Mutations in a nanobody against an Acinetobacter RidA family protein

The target is a RidA family protein from an unclassified Acinetobacter; the sequence used may be one domain of it.

Target sequence: MTNLILNNTKNCPPPGGHYSHSCTAGHLIFISGQLPVTKEGLKLNNASFEEQTKQVLLNLDESLIGAGTTREMLVHVRVYVTNINQWSIFNDLYSKWLGEHRPARAVAAVSELHYGCSIEIEAVATI

The binder is a nanobody of 112 residues, numbered here sequentially along the chain rather than by an antibody scheme.

Starting nanobody: EVQLVESGGGLVQAGGSLRLSCVASGITIENLAMAWYRQPPGNERDWVATIKGERLVYADSVKGRFTVSRDNAKNTLYLQMNSLEPEDTATYYCWDYDNRIWGQGTLVTVSS

The predicted pose of the binder on its target:
Amino acid sequence: MTNLILNNTKNCPPPGGHYSHSCTAGHLIFISGQLPVTKEGLKLNNASFEEQTKQVLLNLDESLIGAGTTREMLVHVRVYVTNINQWSIFNDLYSKWLGEHRPARAVAAVSELHYGCSIEIEAVATI
Amino acid sequence: EVQLVESGGGLVQAGGSLRLSCVASGITIENLAMAWYRQPPGNERDWVATIKGERLVYADSVKGRFTVSRDNAKNTLYLQMNSLEPEDTATYYCWDYDNRIWGQGTLVTVSS
């Protein structure tokens, strides 16, 4: 068996390309970018930024659990948005979701995201 | 040599219980991050539960039915499986995150 563990869960949309939901290397877990897509495959690109953010955080939770960890073990979170003016809305939802834990973080604007979505999050967690 | 050896698998009726053991040799497991994984027939390996220090985390599909424990004197990790369902049928593996070692697996078959 290899030293890498590729993790997938039925509680997230099936990977839409050549990737797994996450990859575990030793104690570190690398979480693929989460888009606001439901586990049934519905793209929420026309929903409000708030609704899209909640779906991405849900997908991140499910990816963490599927890899054998939880949100309080996040190490680094990278957030991509298509409109930086929504930073404070993101930050309010994110901080309530995460509570007291304050992992390393970056939030950056990008020209566009797959399916016309407004937010994507990738992350690293530990066991 | 470092080895993990699982045992305790077998055939059990739905609703029954089994206790799996993972005996470690060549290492002391007391402070290691360890996990149970399972591979259903014809499917990929799925995470079941993790133990790290006092932290226990379970997959949603097994919460309330499965319990991980560790006996440091016997250098053994346990998985207590209650209220077994046919969907729990799989080969169960012990995993050591620190030494990156898999056990060889023990088969659990749950019949309806």

Every structure and every change in affinity described below was computed by a model, and none was measured in a laboratory.

The first round paired D98P with R100W, both in CDR3 of the nanobody. In the starting design, D98 made a hydrogen bond to H27 of the target, and R100 lay against the target's N3. The double mutant was expected to reduce affinity greatly, so the starting design remained the running best. The model could not place the new P98 and W100 with confidence, which leaves no contacts to interpret. Because the mutations came together, the loss cannot be assigned to either one.

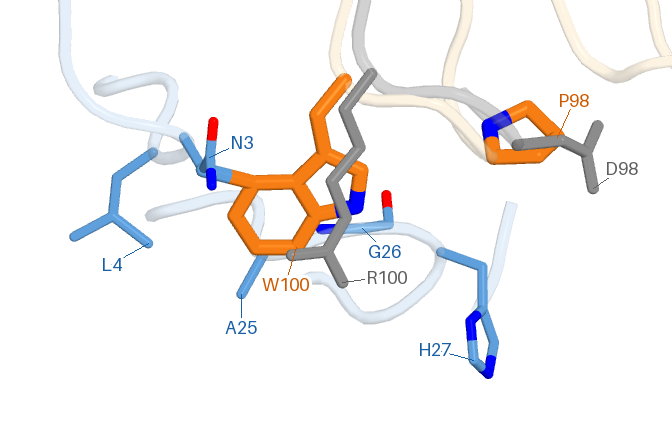
Close-up of D98P and R100W, with the old side chains in gray, the new ones in orange and target residues N3, L4, A25, G26 and H27 in blue. Only one of the repeated predictions is pictured each time, with dashes for its possible hydrogen bonds; the text goes by what most predictions agree on, which may be fewer bonds.

The second round, again from the starting design, combined V57L in CDR2 with R100S in CDR3. V57 only grazed T70 of the target, while R100 contacted N3. The predicted effect on affinity was positive, and the double mutant became the running best. L57 now rested against T69 and T70, and S100 against T2. Elsewhere, the nanobody's E44 gained a hydrogen bond to N8, Y97 reached T24, and D98 added packing against H27 to its hydrogen bond. Leucine's larger nonpolar side chain probably accounts for the fuller contact at position 57, but how much each mutation contributed is unknown.

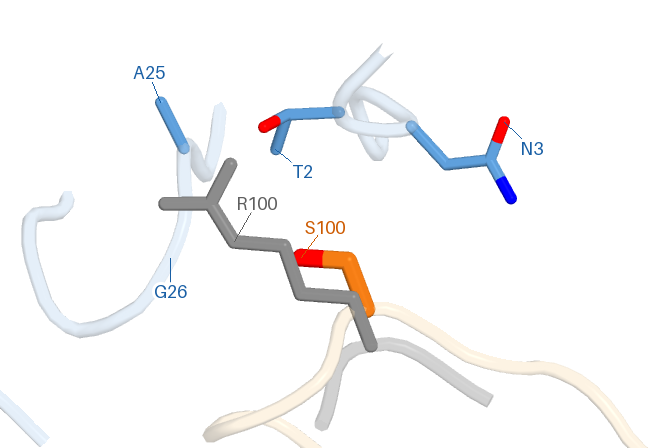
Close-up of R100S, with target residues T2, N3, A25 and G26.

R55V came next, in CDR2. R55 made a hydrogen bond to the target's T70 and packed against M73. The mutation was expected to reduce affinity, and the running best was kept. V55 held no lasting contact with the target, and neighboring L57 lost its contact with T69. A likely reason is that valine is shorter than arginine and its side chain cannot form hydrogen bonds.

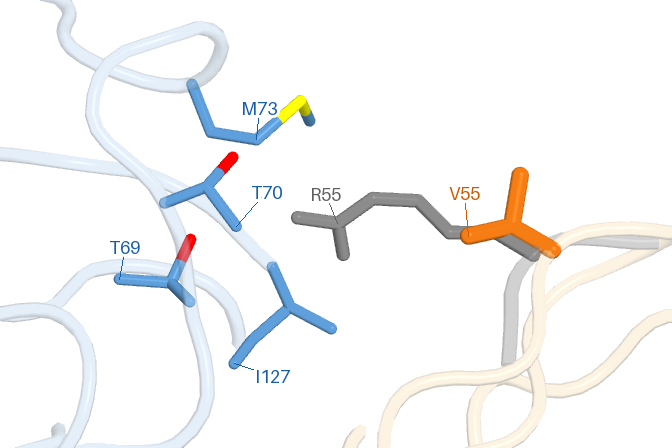
Close-up of R55V, with target residues T69, T70, M73 and I127.

A33S tested a small polar side chain in CDR1, where A33 lay at the edge of contact with the target's H27 and I127. Predicted affinity was essentially unchanged, and the mutation was not carried forward. S33 touched the same two residues just as lightly. The model also lost R55's contacts with T70 and M73 and L57's contact with T69, which would suggest a poorer interface; the contacts therefore do not explain the level result.

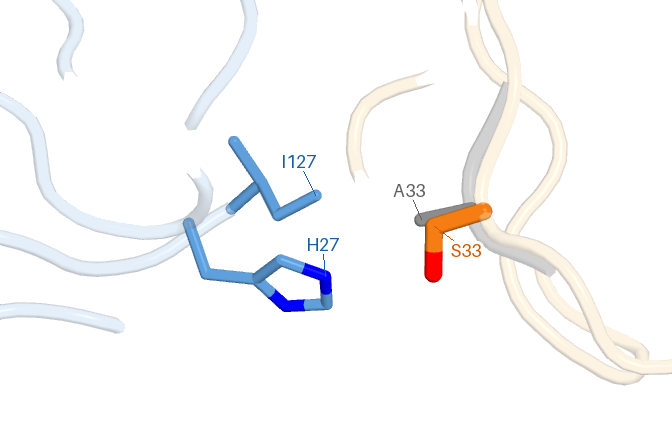
Close-up of A33S, with target residues H27 and I127.

The next round returned to CDR3 with D98L. In the running best, D98 both hydrogen-bonded to H27 and packed against it. Replacing it with leucine was predicted to leave affinity about where it was, so D98 stayed. L98 gave up the hydrogen bond but still packed on H27, and Y97 of the nanobody now leaned on that histidine too. Nonpolar contact may have made up for the lost polar one.

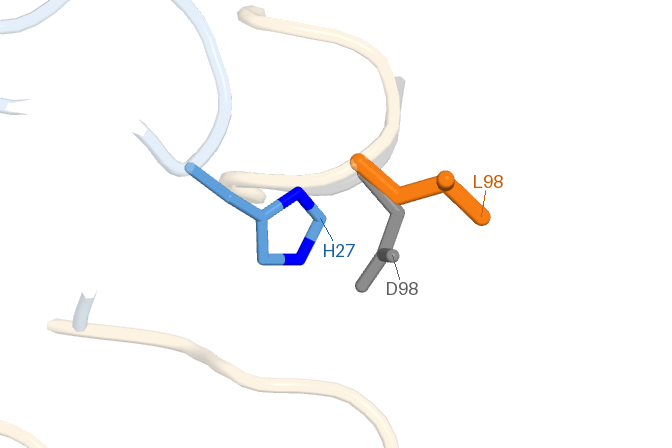
Close-up of D98L, with target residue H27.

A33V and K52N were then tried together. A33 had its light contact with H27 and I127, while the side chain of K52, in CDR2, hydrogen-bonded to the backbone of I127 and packed against that residue. The pair was expected to reduce affinity, and neither mutation was kept. V33 packed more fully on H27 and I127, whereas N52 kept the hydrogen bond but lost the packing. Asparagine's shorter side chain could explain that lost packing, though the pair does not show which mutation caused the decline.

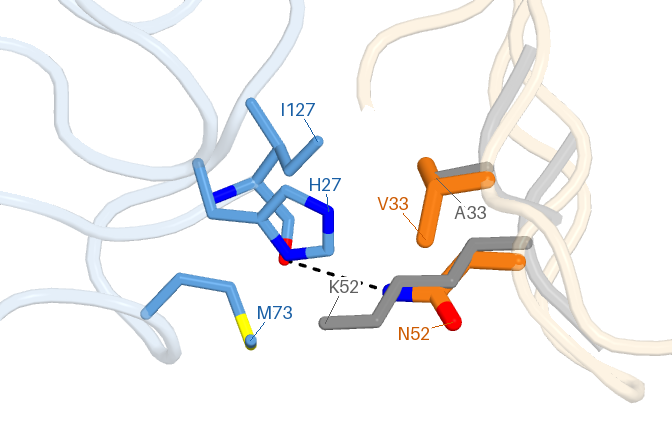
Close-up of A33V and K52N, with target residues H27, M73 and I127.

At the same CDR1 position, A33P was tested alone, again starting from alanine's light touch on H27 and I127. This mutation was expected to enhance affinity, and it joined V57L and R100S in the running best. P33 packed against both target residues. D98 lost its packing on H27 but kept its hydrogen bond, and the nanobody's D60 no longer sat near the target's E62, a residue of like charge. Proline's larger nonpolar surface is a plausible source of the gain.

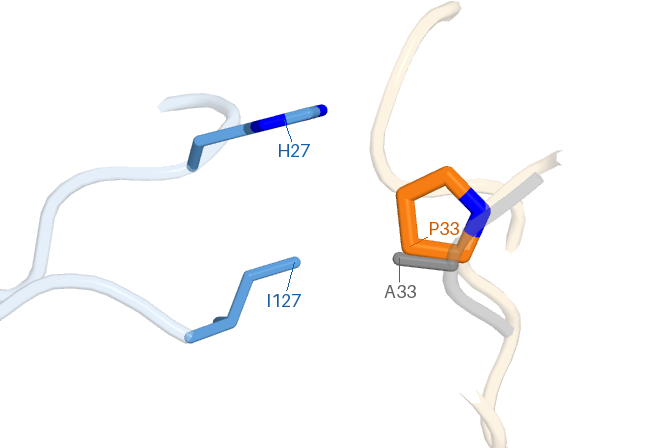
Close-up of A33P, with target residues H27 and I127.

Y97F removed a hydroxyl group from CDR3. In the running best, Y97 packed on the target's I127. Predicted affinity hardly moved, and tyrosine was retained. F97 packed on I127 and also on T24, although R55 lost its hydrogen bond to T70. The aromatic ring appears to matter more here than the hydroxyl.

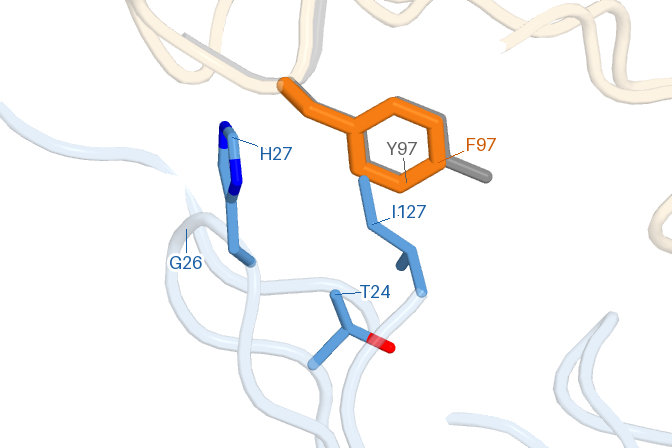
Close-up of Y97F, with target residues T24, G26, H27 and I127.

D98R reversed the charge at a position whose aspartate was hydrogen-bonded to H27. The predicted effect was strongly negative, and D98 was kept. R98 made only marginal contact with H27, while S100 gained packing on N3. Losing the hydrogen bond is probably not the whole story, since leucine had none either and was level when tested before A33P. Unlike leucine, arginine also failed to pack on the histidine, and its positive charge may suit this site poorly.

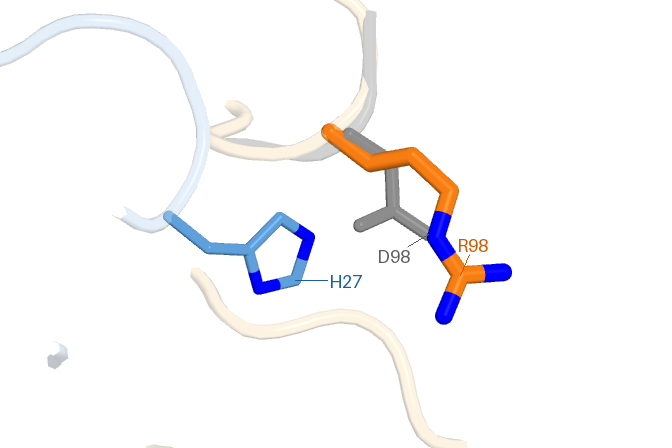
Close-up of D98R, with target residue H27.

L32I and P33A were combined in the following round. L32 had no lasting contact with the target, and P33 packed on H27 and I127. The double mutant was predicted to bind about as well as the running best, which did not change. I32 still made no lasting contact, and A33 returned to a light touch on H27 and I127. This sits awkwardly with the earlier gain from A33P: L32I may have compensated for the loss of proline, or proline's advantage may be modest. The contacts do not settle it.

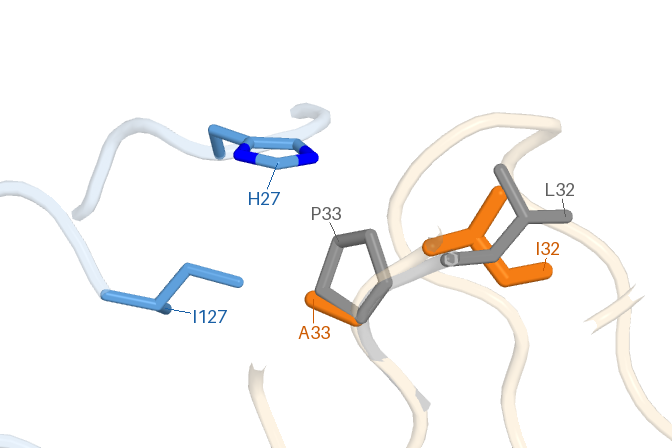
Close-up of L32I and P33A, with target residues H27 and I127.

D98S and S100F then changed two CDR3 residues at once. D98 held its hydrogen bond to H27, and the backbone of S100 made one to N3. Affinity was expected to fall sharply, so both original residues stayed. S98 preserved the hydrogen bond to H27. F100 packed on N3 and G26 but lost the backbone hydrogen bond, and W95 of the nanobody lost its contact with N3. The bulk of phenylalanine is a reasonable suspect, though the pair cannot prove it.

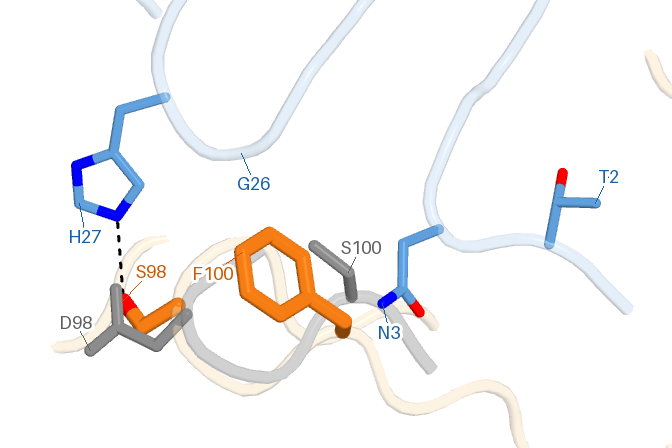
Close-up of D98S and S100F, with target residues T2, N3, G26 and H27.

P33T was paired with S100Q. P33 packed on H27 and I127, and S100 offered its backbone hydrogen bond to N3. The predicted effect was again strongly negative, and the running best stood. T33 kept I127 but lost H27, Q100 retained the backbone hydrogen bond, and R55 lost its hydrogen bond to T70. These losses agree with the direction of the result, but they do not divide it between the two mutations.

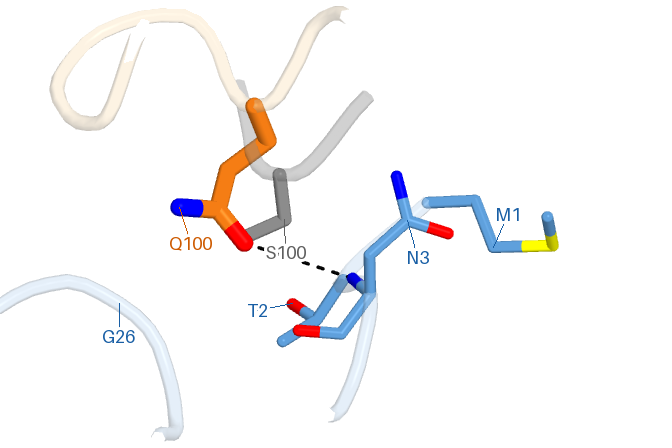
Close-up of S100Q, with target residues M1, T2, N3 and G26.

The next pair was P33M and R55G. P33 contacted H27 and I127; R55 hydrogen-bonded to T70 and packed on M73. Together they were expected to reduce affinity severely, and neither was adopted. The model gave no reliable placement for M33 or G55. Glycine has no side chain with which to replace arginine's contacts, but the part played by methionine remains unclear.

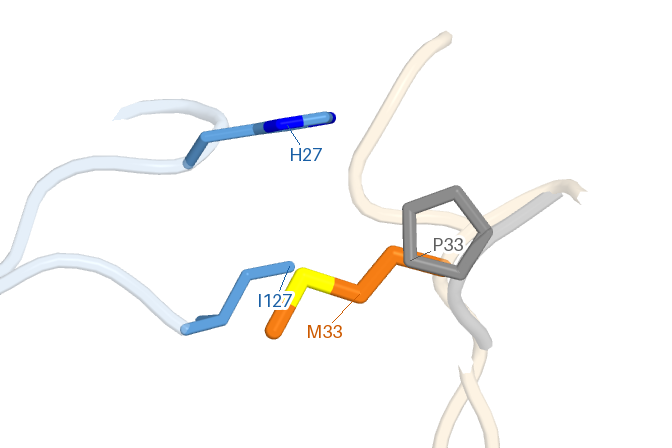
Close-up of P33M, with the variant laid onto the earlier design's pose and target residues H27 and I127.

P33S and Y97Q followed, affecting P33's packing on H27 and I127 and Y97's packing on I127. A large loss of affinity was predicted, and the running best was retained. Neither new residue could be positioned with confidence. Glutamine lacks an aromatic ring, which may have hurt at position 97, but the serine was changed in the same round and could have contributed.

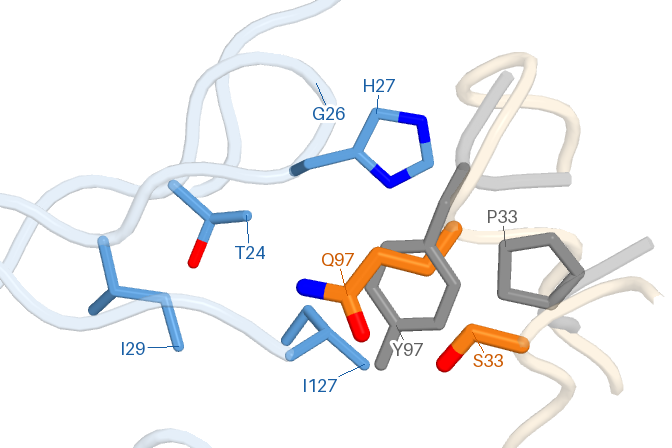
Close-up of P33S and Y97Q, with target residues T24, G26, H27, I29 and I127.

D98W placed a large aromatic side chain where aspartate hydrogen-bonded to H27. It was expected to reduce affinity greatly, and D98 was kept. No trustworthy contacts emerged for W98. Since the smaller L98 had been tolerated in an earlier background, tryptophan's size may be the difficulty.

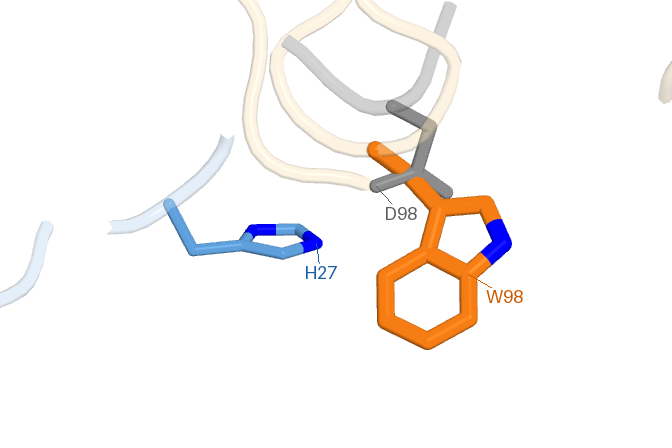
Close-up of D98W, with target residue H27.

P33Q was a single test of a longer, polar side chain in place of the proline that packed on H27 and I127. The predicted effect on affinity was strongly negative, and P33 stayed. The model did not settle on a dependable position for Q33. Glutamine's polarity and length may both be unsuited to a spot where a compact nonpolar residue had served well.

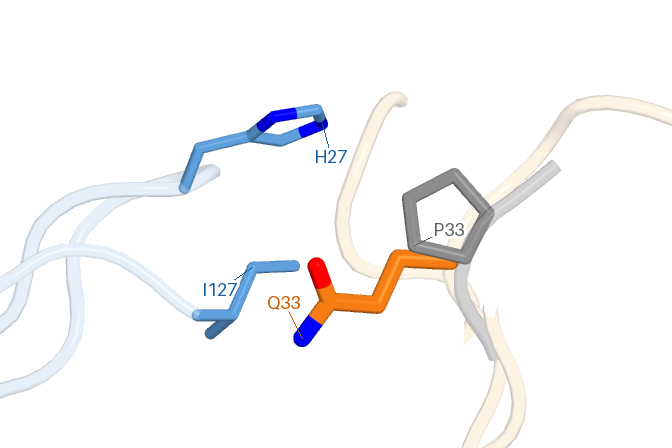
Close-up of P33Q, with the variant laid onto the earlier design's pose and target residues H27 and I127.

W95Q changed a CDR3 tryptophan that packed on N3 and I5 of the target. Affinity was expected to drop steeply, leaving the running best in place. Q95 had no reliably modelled contacts. The probable cause is the loss of a broad aromatic surface, which the smaller, polar glutamine cannot replace.

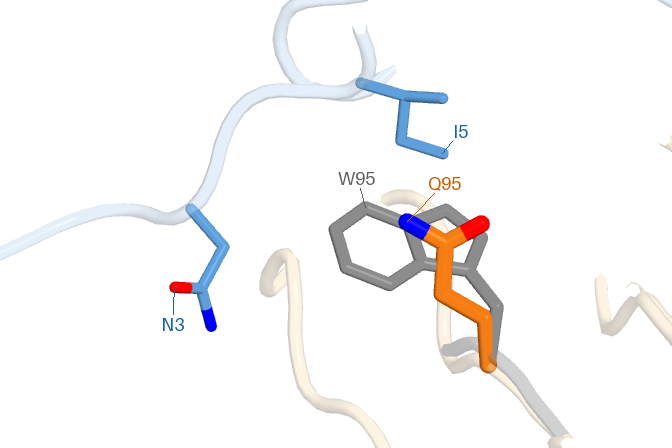
Close-up of W95Q, with the variant laid onto the earlier design's pose and target residues N3 and I5.

S100A tested the smallest change at the position whose backbone hydrogen-bonded to N3. The mutation was expected to reduce affinity, though less drastically than W95Q, and serine was kept. A100 merely brushed N3, and the backbone hydrogen bond was gone. That loss fits the decline, although the bond did not come from serine's side chain, so the contacts do not show why alanine disrupted it.

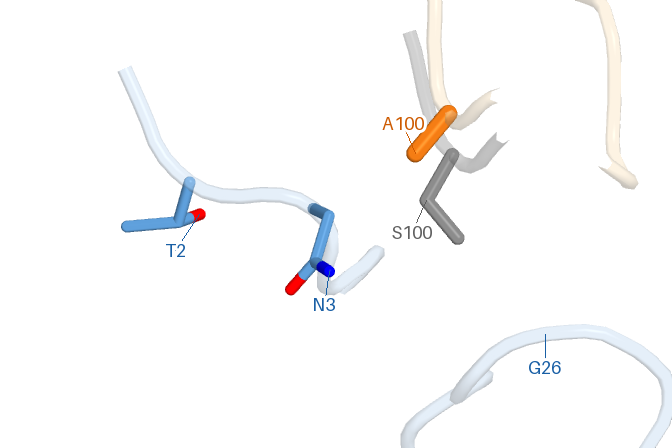
Close-up of S100A, with target residues T2, N3 and G26.

Y97E put a negatively charged side chain where Y97 packed on I127. The predicted effect was strongly negative, and Y97 remained. E97 could not be placed with confidence. Glutamate brings charge and lacks an aromatic ring, a poor expected match for nonpolar I127.

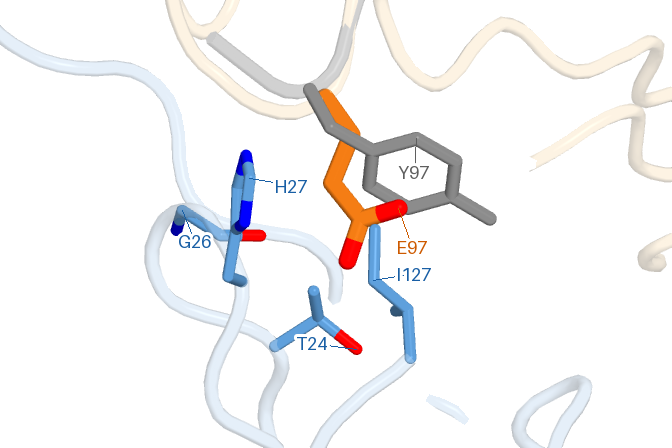
Close-up of Y97E, with the variant laid onto the earlier design's pose and target residues T24, G26, H27 and I127.

The overall best was therefore the design that carried V57L, R100S and A33P, and its affinity was predicted to be much higher than that of the starting nanobody.

Final nanobody: EVQLVESGGGLVQAGGSLRLSCVASGITIENLPMAWYRQPPGNERDWVATIKGERLLYADSVKGRFTVSRDNAKNTLYLQMNSLEPEDTATYYCWDYDNSIWGQGTLVTVSS

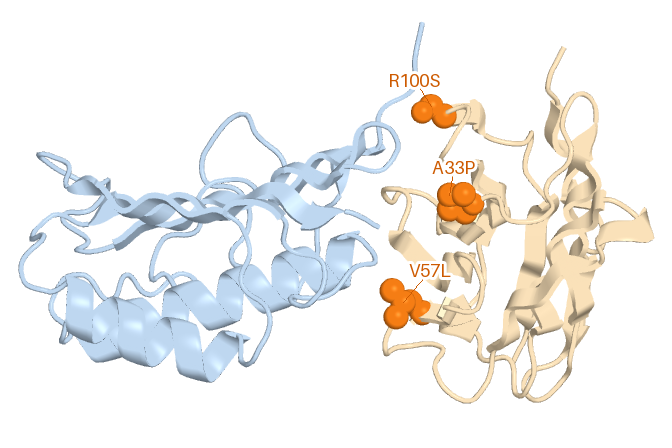
The whole final complex, with the target in pale blue, the nanobody in pale orange and the side chains that differ from the start as orange spheres.

Taken together, the predictions favor a binder that sets aromatic and compact nonpolar groups against the target's I5, I127 and H27, with a few polar contacts around them. The clearest demands are in CDR3. Position 95 favors tryptophan against N3 and I5, and glutamine should be avoided. Position 97 favors an aromatic residue against I127: tyrosine and phenylalanine were level, while glutamate was strongly disfavored and glutamine did badly alongside P33S. At position 98, aspartate can hydrogen-bond to H27 and leucine can pack on it, but arginine and tryptophan are best avoided. Position 100 favors serine over alanine, with its backbone bonded to N3; phenylalanine, tryptophan and glutamine appeared there only in poor pairs, so the case against them is less certain.

In CDR1, position 33 favors a small nonpolar residue facing H27 and I127. Proline improved on alanine when tested alone, but the level result for alanine with L32I leaves the size of that advantage in doubt. Glutamine should be avoided there. In CDR2, arginine at position 55 is favored over valine for its contacts with T70 and M73, even though some level variants lost part of those contacts. Lysine at position 52 reaches I127, and leucine at position 57 fills space near T69 and T70, but both were tested only in pairs. Finally, Y37 and W102 pack on I5, W47 packs on G68, and E44 hydrogen-bonds to N8. These four residues were never mutated, so keeping them is a sensible precaution rather than a tested rule.